Designing an antibody Fv against a Runella DUF5615 domain-containing protein

The surface covered by this antibody lay near the C-terminus of a DUF5615 domain-containing protein from Runella. It comprised a helical stretch, with glutamates around a proline and a tyrosine, and a neighbouring loop and strand bearing basic side chains and exposed backbone. All structures and binding effects described here were inferred by computation, not observed.

Target sequence: MKFLLDENLPSYYSEVFCIDKNHEGFHVSDYGLTNTPDDVIRVFAQANGFTIVTFDLDFSRLAALNNEAKPSVLTFRTSKMSKTFLKSFVENHLSELLPYLETGATVTVDDRKIRIKQLPF

Starting antibody: VH: QVQLQETGGGLVQPGGSMKISCVTSGFDFEDYVMSWVRQSPGKGLEWVAEIDTPEYGGTTYYAPSVKGRFTVSRDDSQNMVYLQMNNLRAEDTGIYYCAQYYHDLRLFKYWGQGTTVTVSS VL: DIVLTQTPLTLPVSPGQRATISCRASQSLLERGINYLNWYQQKPGQPPKLLVHAASYLKSGVPARFSGSGSGTDFTLTIHPVEPEDFATYYCQQMRDNIMTFGGGTKLEIK

A model of the two together, with the target as the first chain:
Amino acid sequence: MKFLLDENLPSYYSEVFCIDKNHEGFHVSDYGLTNTPDDVIRVFAQANGFTIVTFDLDFSRLAALNNEAKPSVLTFRTSKMSKTFLKSFVENHLSELLPYLETGATVTVDDRKIRIKQLPF
Amino acid sequence: QVQLQETGGGLVQPGGSMKISCVTSGFDFEDYVMSWVRQSPGKGLEWVAEIDTPEYGGTTYYAPSVKGRFTVSRDDSQNMVYLQMNNLRAEDTGIYYCAQYYHDLRLFKYWGQGTTVTVSS
Amino acid sequence: DIVLTQTPLTLPVSPGQRATISCRASQSLLERGINYLNWYQQKPGQPPKLLVHAASYLKSGVPARFSGSGSGTDFTLTIHPVEPEDFATYYCQQMRDNIMTFGGGTKLEIK
């Protein structure tokens, strides 16, 4: 699965998604998409088979408005967002999320739990 | 680290009663559905009972084989789940596991080591 | 209740061979593109351990020699090649219904 980290995350955090041979991590800066409207990034992610990884709710809101199954969106709303935290999350939880991310979903992670909404709504 | 530990098993006469307990740590206990699953040599794995979170009213569910005889309960202040077993029968003999149910993923994420209940004269 | 039928009950294999375990559900386990069927491994004296989630998704740390497949009512767990540590009992479980149920188990034995 390919993951596209948005501008609100450090570019080197994309390395976390390269833990095994089945996944690849990228940042919007890898494609010259910094300072780009979120809907343009969404269309790019859809066309190229990316799951969007973000720290804000804008992409989840766009997913709700655009009645489409893809792209999937993984949103973090945690009090901490370190590379160590993200690595631990991927190691412990990503495999369980894959069925939803592959079929189309918004996934929101806060300090208490993971929430999943399948797309389209 | 997540830990689940069952206690209170032992030998009991047919028609007798027993209460088993599960103490948990390493997760926000009140956010998770808790289940009891038993295993016997003749029947294999069998779901027994389940108790929902306080947010969803602490609703209980039972397998038909134990309904009316067993009561599941939880103490969220102590991170404990209980199974009160009444009118015990020989077919209730087995290893009783507590397990954490992750609702949005529909899976048992963690299992305890089990406690053995033997119903024999 | 959704009944899960596992075959075979006992599967003798030699290390290095392919093992194939079947699970058949009395009702479809497919909901919105996801098959709610899990596979567990259990060794004597241990609790069950999750191997496969949603029919085909390996839990983190499970060796690639394990694979799950199938959809709807017919599901398969395949081990290839079988290693000495794989001799255990395997269970399927459905999570499609509120009353979750398990298959009867398949004991993988050394031939």
């Amino acid at each position: 699965m390919k993951f596209l980290l948005d501008e609100n995350l450090p570019s080197y955090y994309s390395e976390v998604f390269c833990i095994d041979k089945n996944h690849e991590g990228f940042h919007v800066s890898d494609y010259g998409l910094t300072n780009t409207p979120d809907d343009v990034i969404r269309v790019f992610a859809q066309a190229n088979g990316f799951t969007i990884v973000t720290f804000d709710l804008d992409f989840s809101r766009l997913a709700a408005l655009n009645n489409e199954a893809k792209p999937s969106v993984l949103t973090f709303r945690t009090s901490k967002m370190s590379k160590t935290f993200l690595k631990s999350f991927v190691e412990n939880h990503l495999s369980e999320l894959l069925p939803y991310l592959e079929t189309g979903a918004t996934v929101t992670v806060d300090d208490r739990k993971i929430r999943i909404k399948q797309l389209p709504f | 680290q997540v830990q689940l530990q069952e206690t209170g098993g032992g030998l009991v006469q047919p028609g007798g009663s027993m209460k088993i307990s599960c103490v948990t740590s390493g997760f926000d206990f009140e956010d998770y559905v808790m289940s009891w699953v038993r295993q016997s040599p003749g029947k294999g794995l069998e779901w027994v009972a389940e108790i929902d979170t306080p947010e969803y009213g602490g609703t209980t569910y039972y397998a038909p084989s134990v309904k009316g005889r067993f009561t599941v309960s939880r103490d969220d202040s102590q991170n404990m789940v209980y199974l009160q077993m009444n009118n015990l029968r020989a077919e209730d003999t087995g290893i009783y596991y507590c397990a954490q149910y992750y609702h949005d993923l529909r899976l048992f994420k963690y299992w305890g080591q089990g406690t053995t209940v033997t119903v024999s004269s | 209740d959704i009944v899960l039928t596992q075959t075979p009950l006992t599967l003798p294999v030699s290390p290095g061979q392919r093992a194939t375990i079947s699970c058949r559900a009395s009702q479809s386990l497919l909901e919105r593109g996801i098959n709610y069927l899990n596979w567990y491994q259990q060794k004597p004296g241990q609790p069950p351990k999750l191997l496969v989630h949603a029919a085909s998704y390996l839990k983190s740390g499970v060796p690639a020699r394990f694979s799950g497949s199938g959809s709807g009512t017919d599901f398969t767990l395949t081990i290839h090649p079988v290693e000495p540590e794989d001799f255990a009992t395997y269970y399927c479980q459905q999570m499609r219904d509120n009353i979750m149920t398990f298959g009867g188990g398949t004991k993988l034995e050394i031939k």

Numbering runs sequentially along each chain, without an antibody numbering scheme. Each mutant was built on and compared with the reference, meaning the best design so far.

1. The first mutant had glutamate in place of heavy-chain Lys109, phenylalanine in place of light-chain Tyr57 and alanine in place of light-chain Ser60. The originals made polar contacts with target His93 and Glu96, Glu102, and the Glu91 backbone, respectively. The edits were expected to make little difference and were not kept. Those bonds vanished, but the phenylalanine preserved the ring packing, and new contacts, including a salt bridge to target Arg112, may have compensated.

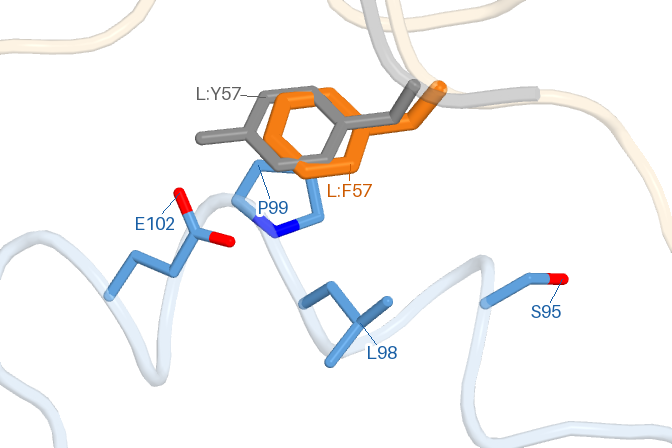
Phenylalanine (orange) in place of light-chain Tyr57 (gray), with target Leu98, Pro99 and Glu102 (blue). The close-ups each come from a single predicted structure, whose polar contacts are dashed; only those that persist from model to model count as bonds in the text.

2. Next came valine in place of heavy-chain Tyr32, phenylalanine in place of heavy-chain Tyr102 and histidine in place of light-chain Arg32. The first tyrosine grazed target Arg112, the second hydrogen-bonded to the target's Ile114 backbone, and the arginine engaged target Gln118 and Pro120. This set was expected to hurt badly and was dropped. No reliable binding arrangement emerged, possibly because two bonds to target backbone were removed together.

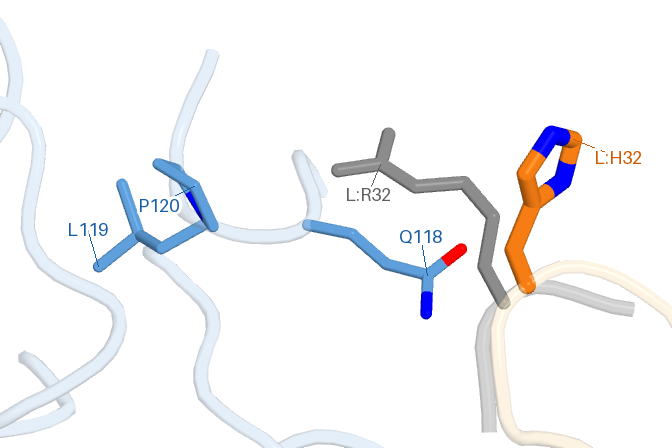
Histidine in place of light-chain Arg32, overlaid on the reference pose beside target Gln118 and Pro120.

3. Histidine in place of light-chain Arg32 returned, with glutamine in place of light-chain His53, asparagine in place of light-chain Leu58 and valine in place of heavy-chain Leu107. The original histidine rested against target Glu96 and Pro99, while both leucines only brushed the helical stretch. Expected to hurt greatly, the mutant was discarded. It could not be placed with confidence, and the repeated arginine edit was one suspect.

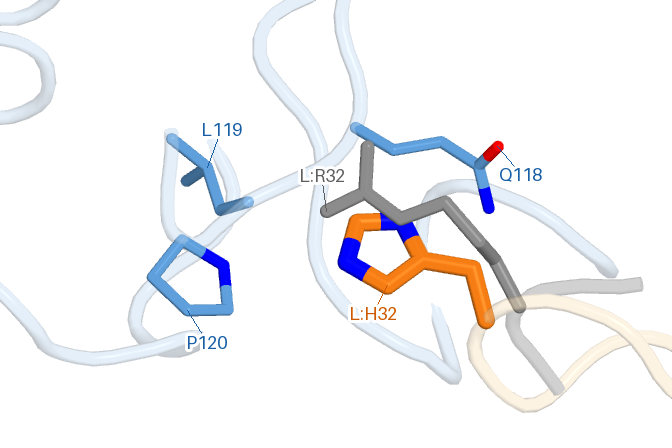
Histidine in place of light-chain Arg32, near target Gln118, Leu119 and Pro120.

4. This mutant carried tryptophan in place of heavy-chain Leu105, tyrosines in place of heavy-chain Leu107 and Lys109, and asparagine in place of light-chain Tyr57. Heavy-chain Leu105 had nestled among target Glu96, Tyr100 and Ile116; the others lay along the helical stretch. The combination was expected to hurt severely, so the reference stood. Its placement was uncertain, perhaps because three added aromatics crowded the interface.

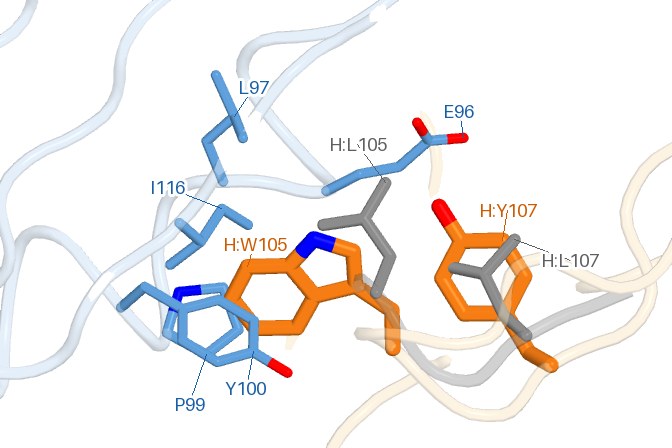
Tryptophan and tyrosine in place of heavy-chain Leu105 and Leu107, overlaid on the reference pose near target Glu96, Tyr100 and Ile116.

5. The heavy chain received arginine in place of Asp52, serine in place of Thr53 and isoleucine in place of Leu105. Only the leucine had steadily touched the target. These edits were expected to help, and the mutant became the reference. The isoleucine lay against target Glu96 and Ile116, its backbone bonding to target Tyr100, while heavy-chain Glu55 gained a salt bridge to target Arg115. Either effect could have contributed.

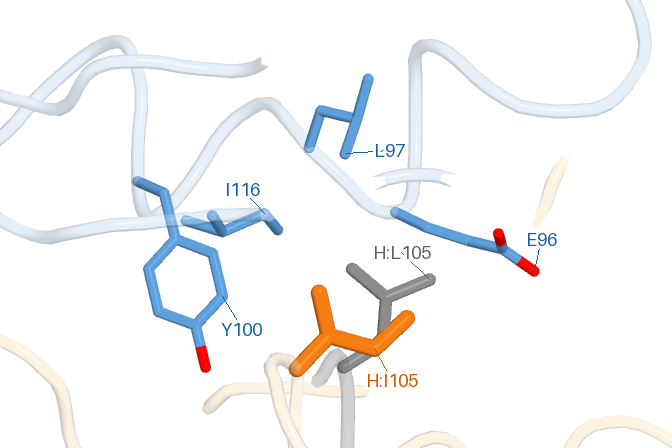
Isoleucine in place of heavy-chain Leu105, among target Glu96, Tyr100 and Ile116.

6. Glutamate in place of heavy-chain Asp104 came with leucines in place of light-chain Lys59 and Ile99. The aspartate had bonded to target Tyr100 and Ile116, the lysine skimmed target Ser95, and the isoleucine had no lasting contact. No appreciable change was expected, and the reference stayed. The glutamate retained only the bond to the target's Ile116 backbone, while light-chain Leu59 met target Glu96, so gains and losses may have cancelled.

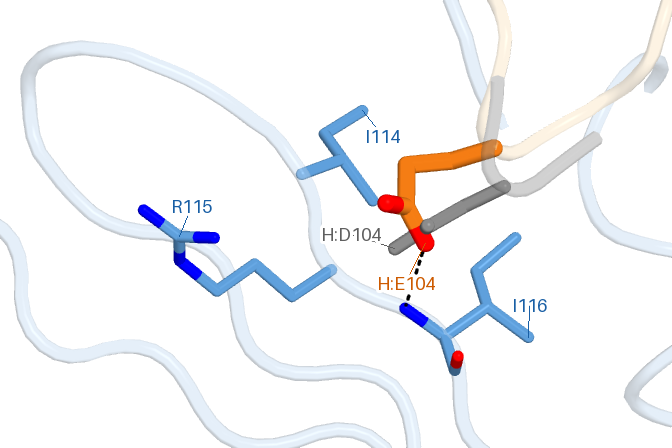
Glutamate in place of heavy-chain Asp104, beside target Ile114, Arg115 and Ile116.

7. Here the edits were aspartate in place of heavy-chain Glu30, threonine in place of light-chain Ile34 and arginine in place of light-chain Lys59. The glutamate had paired with target Arg112, and the isoleucine covered target Pro99 and Tyr100. They were expected to hurt substantially and were left behind. No dependable pose formed; a shorter acid or poorer hydrophobic cover might explain why.

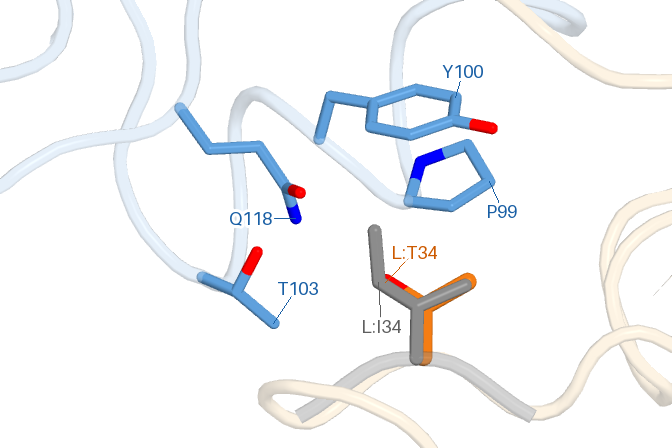
Threonine in place of light-chain Ile34, near target Pro99 and Tyr100.

8. Phenylalanine in place of heavy-chain Tyr102 joined glycine in place of light-chain Arg32 and aspartate in place of light-chain Ser60. The originals bonded to target backbone at Ile114, Pro120 and Glu91, respectively. The trio was expected to hurt sharply and was not retained. All three bonds disappeared, and a new one from the aspartate to target Ser95 apparently could not compensate.

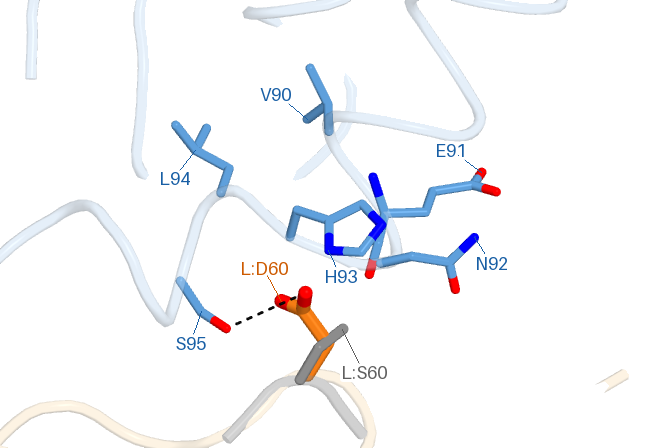
Aspartate in place of light-chain Ser60, beside target Glu91 and Ser95.

9. This mutant combined asparagine in place of heavy-chain Asp104, leucine in place of light-chain Arg32 and threonine in place of light-chain Leu58. The aspartate and arginine had held the target strand at Ile116 and Gln118. It was expected to hurt binding heavily, leaving the reference unchanged. No trustworthy pose resulted, though leucine's inability to replace arginine's side-chain hydrogen bonding was a plausible factor.

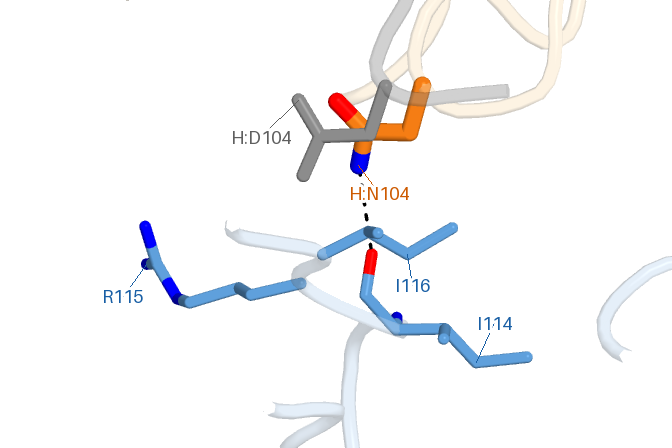
Asparagine in place of heavy-chain Asp104, near target Arg115 and Ile116.

10. Glutamate in place of heavy-chain Asp104 and leucine in place of light-chain Lys59 reappeared, with methionine in place of heavy-chain Phe108, which had no stable target contact. Together they were expected to help, and all were carried forward. The glutamate formed a salt bridge with target Lys113, and the leucine leaned on target Glu96. Only edits without target contacts distinguished this from mutant 6, suggesting an indirect effect, perhaps methionine repositioning CDR-H3.

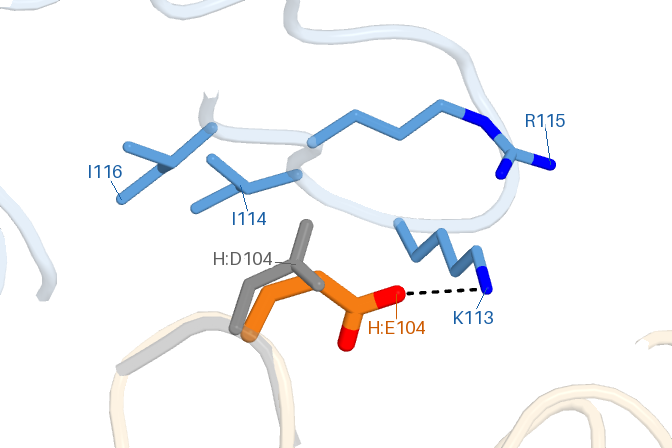
Glutamate in place of heavy-chain Asp104, with target Lys113 through Ile116.

11. The heavy chain took serine in place of Asp28, lysine in place of Pro54 and aspartate in place of Tyr56, alongside valine in place of light-chain Leu29. Only heavy-chain Asp28 had steadily touched the target, at Arg112. Expected to help, this set became the reference. The serine scarcely reached that arginine, while heavy-chain Asp31 settled against it. These small shifts did not clearly explain the gain.

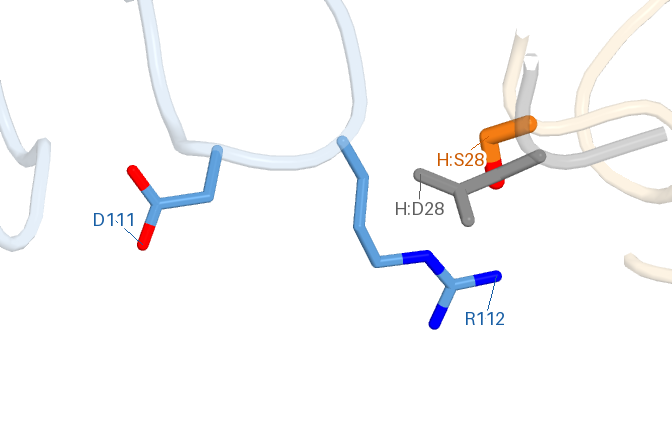
Serine in place of heavy-chain Asp28, near target Asp111 and Arg112.

12. Asparagine in place of heavy-chain Tyr102 accompanied valine in place of light-chain Arg96 and serine in place of light-chain Asp97. Only the tyrosine had a regular partner, target Ile114. The edits were expected neither to help nor to hurt much, and were not adopted. That contact and the salt bridge from heavy-chain Glu104 to target Lys113 both disappeared, leaving the tolerance largely unexplained.

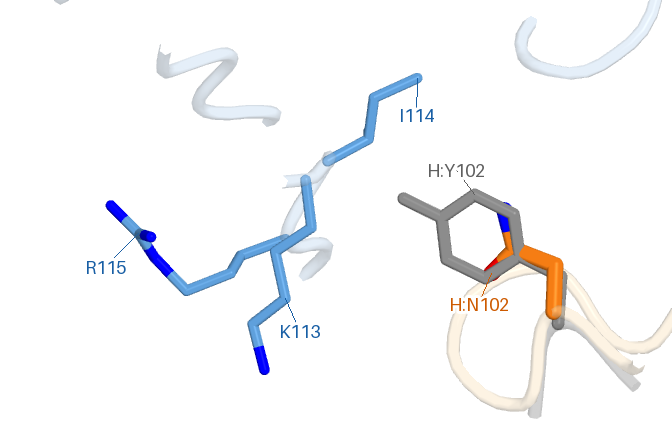
Asparagine in place of heavy-chain Tyr102, beside target Lys113 and Ile114.

13. Next were arginine in place of heavy-chain Lys109, tyrosine in place of light-chain Arg32 and valine in place of light-chain Tyr36. The lysine had paired with target Glu96, the old arginine held target Gln118 and Pro120, and the old tyrosine made only glancing contacts. This mutant was expected to hurt binding considerably and was set aside. The salt bridge survived, but light-chain Tyr32 kept only a backbone bond to target Gln118, again implicating the lost arginine.

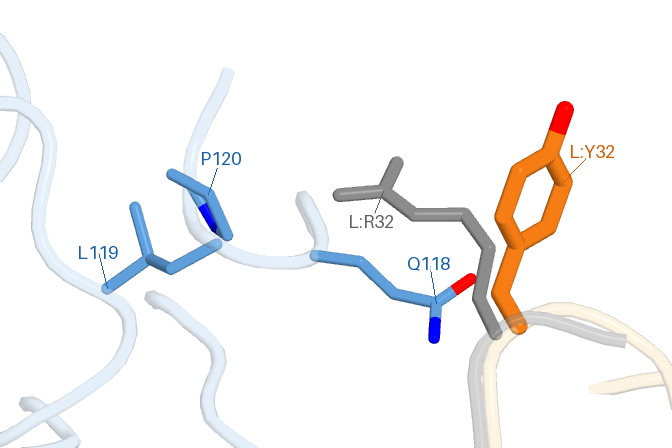
Tyrosine in place of light-chain Arg32, near target Gln118 and Pro120.

14. Leucine in place of heavy-chain Asp31 came with lysine in place of heavy-chain Glu104 and phenylalanine in place of light-chain Tyr36. The acids had paired with target Arg112 and Lys113, respectively. These edits were expected to hurt a great deal and were rejected. Both salt bridges were lost, and the lysine merely grazed target Tyr100, probably repelled by the basic patch.

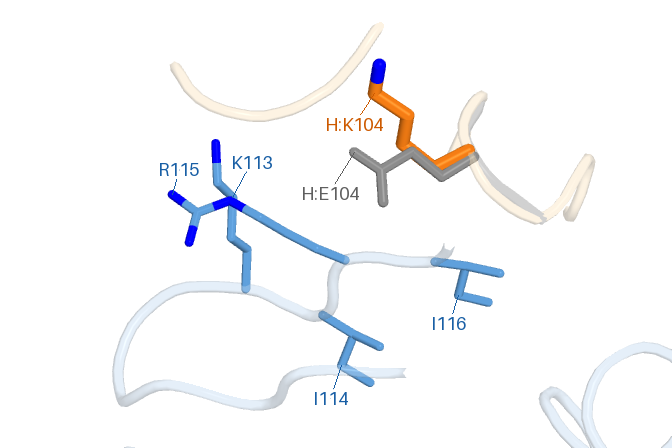
Lysine in place of heavy-chain Glu104, with target Lys113 and Arg115.

Mutant 11 was the best overall, with a confidently modelled interface and far better predicted binding than the start. It combined the edits of mutants 5, 10 and 11.

Final antibody: VH: QVQLQETGGGLVQPGGSMKISCVTSGFSFEDYVMSWVRQSPGKGLEWVAEIRSKEDGGTTYYAPSVKGRFTVSRDDSQNMVYLQMNNLRAEDTGIYYCAQYYHEIRLMKYWGQGTTVTVSS VL: DIVLTQTPLTLPVSPGQRATISCRASQSVLERGINYLNWYQQKPGQPPKLLVHAASYLLSGVPARFSGSGSGTDFTLTIHPVEPEDFATYYCQQMRDNIMTFGGGTKLEIK

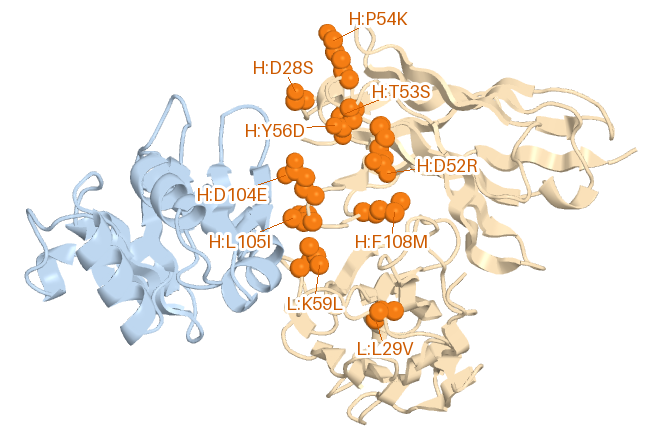
The final complex, with the target pale blue, the antibody pale orange and side chains differing from the start as orange spheres.

The predictions favored acids at heavy-chain positions 30, 31, 55 and 104, facing target Arg112, Lys113 and Arg115. They also favored hydrophobic cover over target Pro99, Tyr100 and Ile116, supplied by heavy-chain Ile105, light-chain Ile34 and an aromatic ring at light-chain position 57. At target Gln118 and Pro120 they preferred light-chain Arg32: every mutant lacking it fared far worse, although it was never edited alone. Heavy-chain Tyr102 and Lys109 and light-chain Ser60 looked more negotiable. The changes to avoid, judging from combined edits, were removing that arginine, facing the basic patch with a positive charge, making the hydrophobic cover polar and loading CDR-H3 with extra aromatics.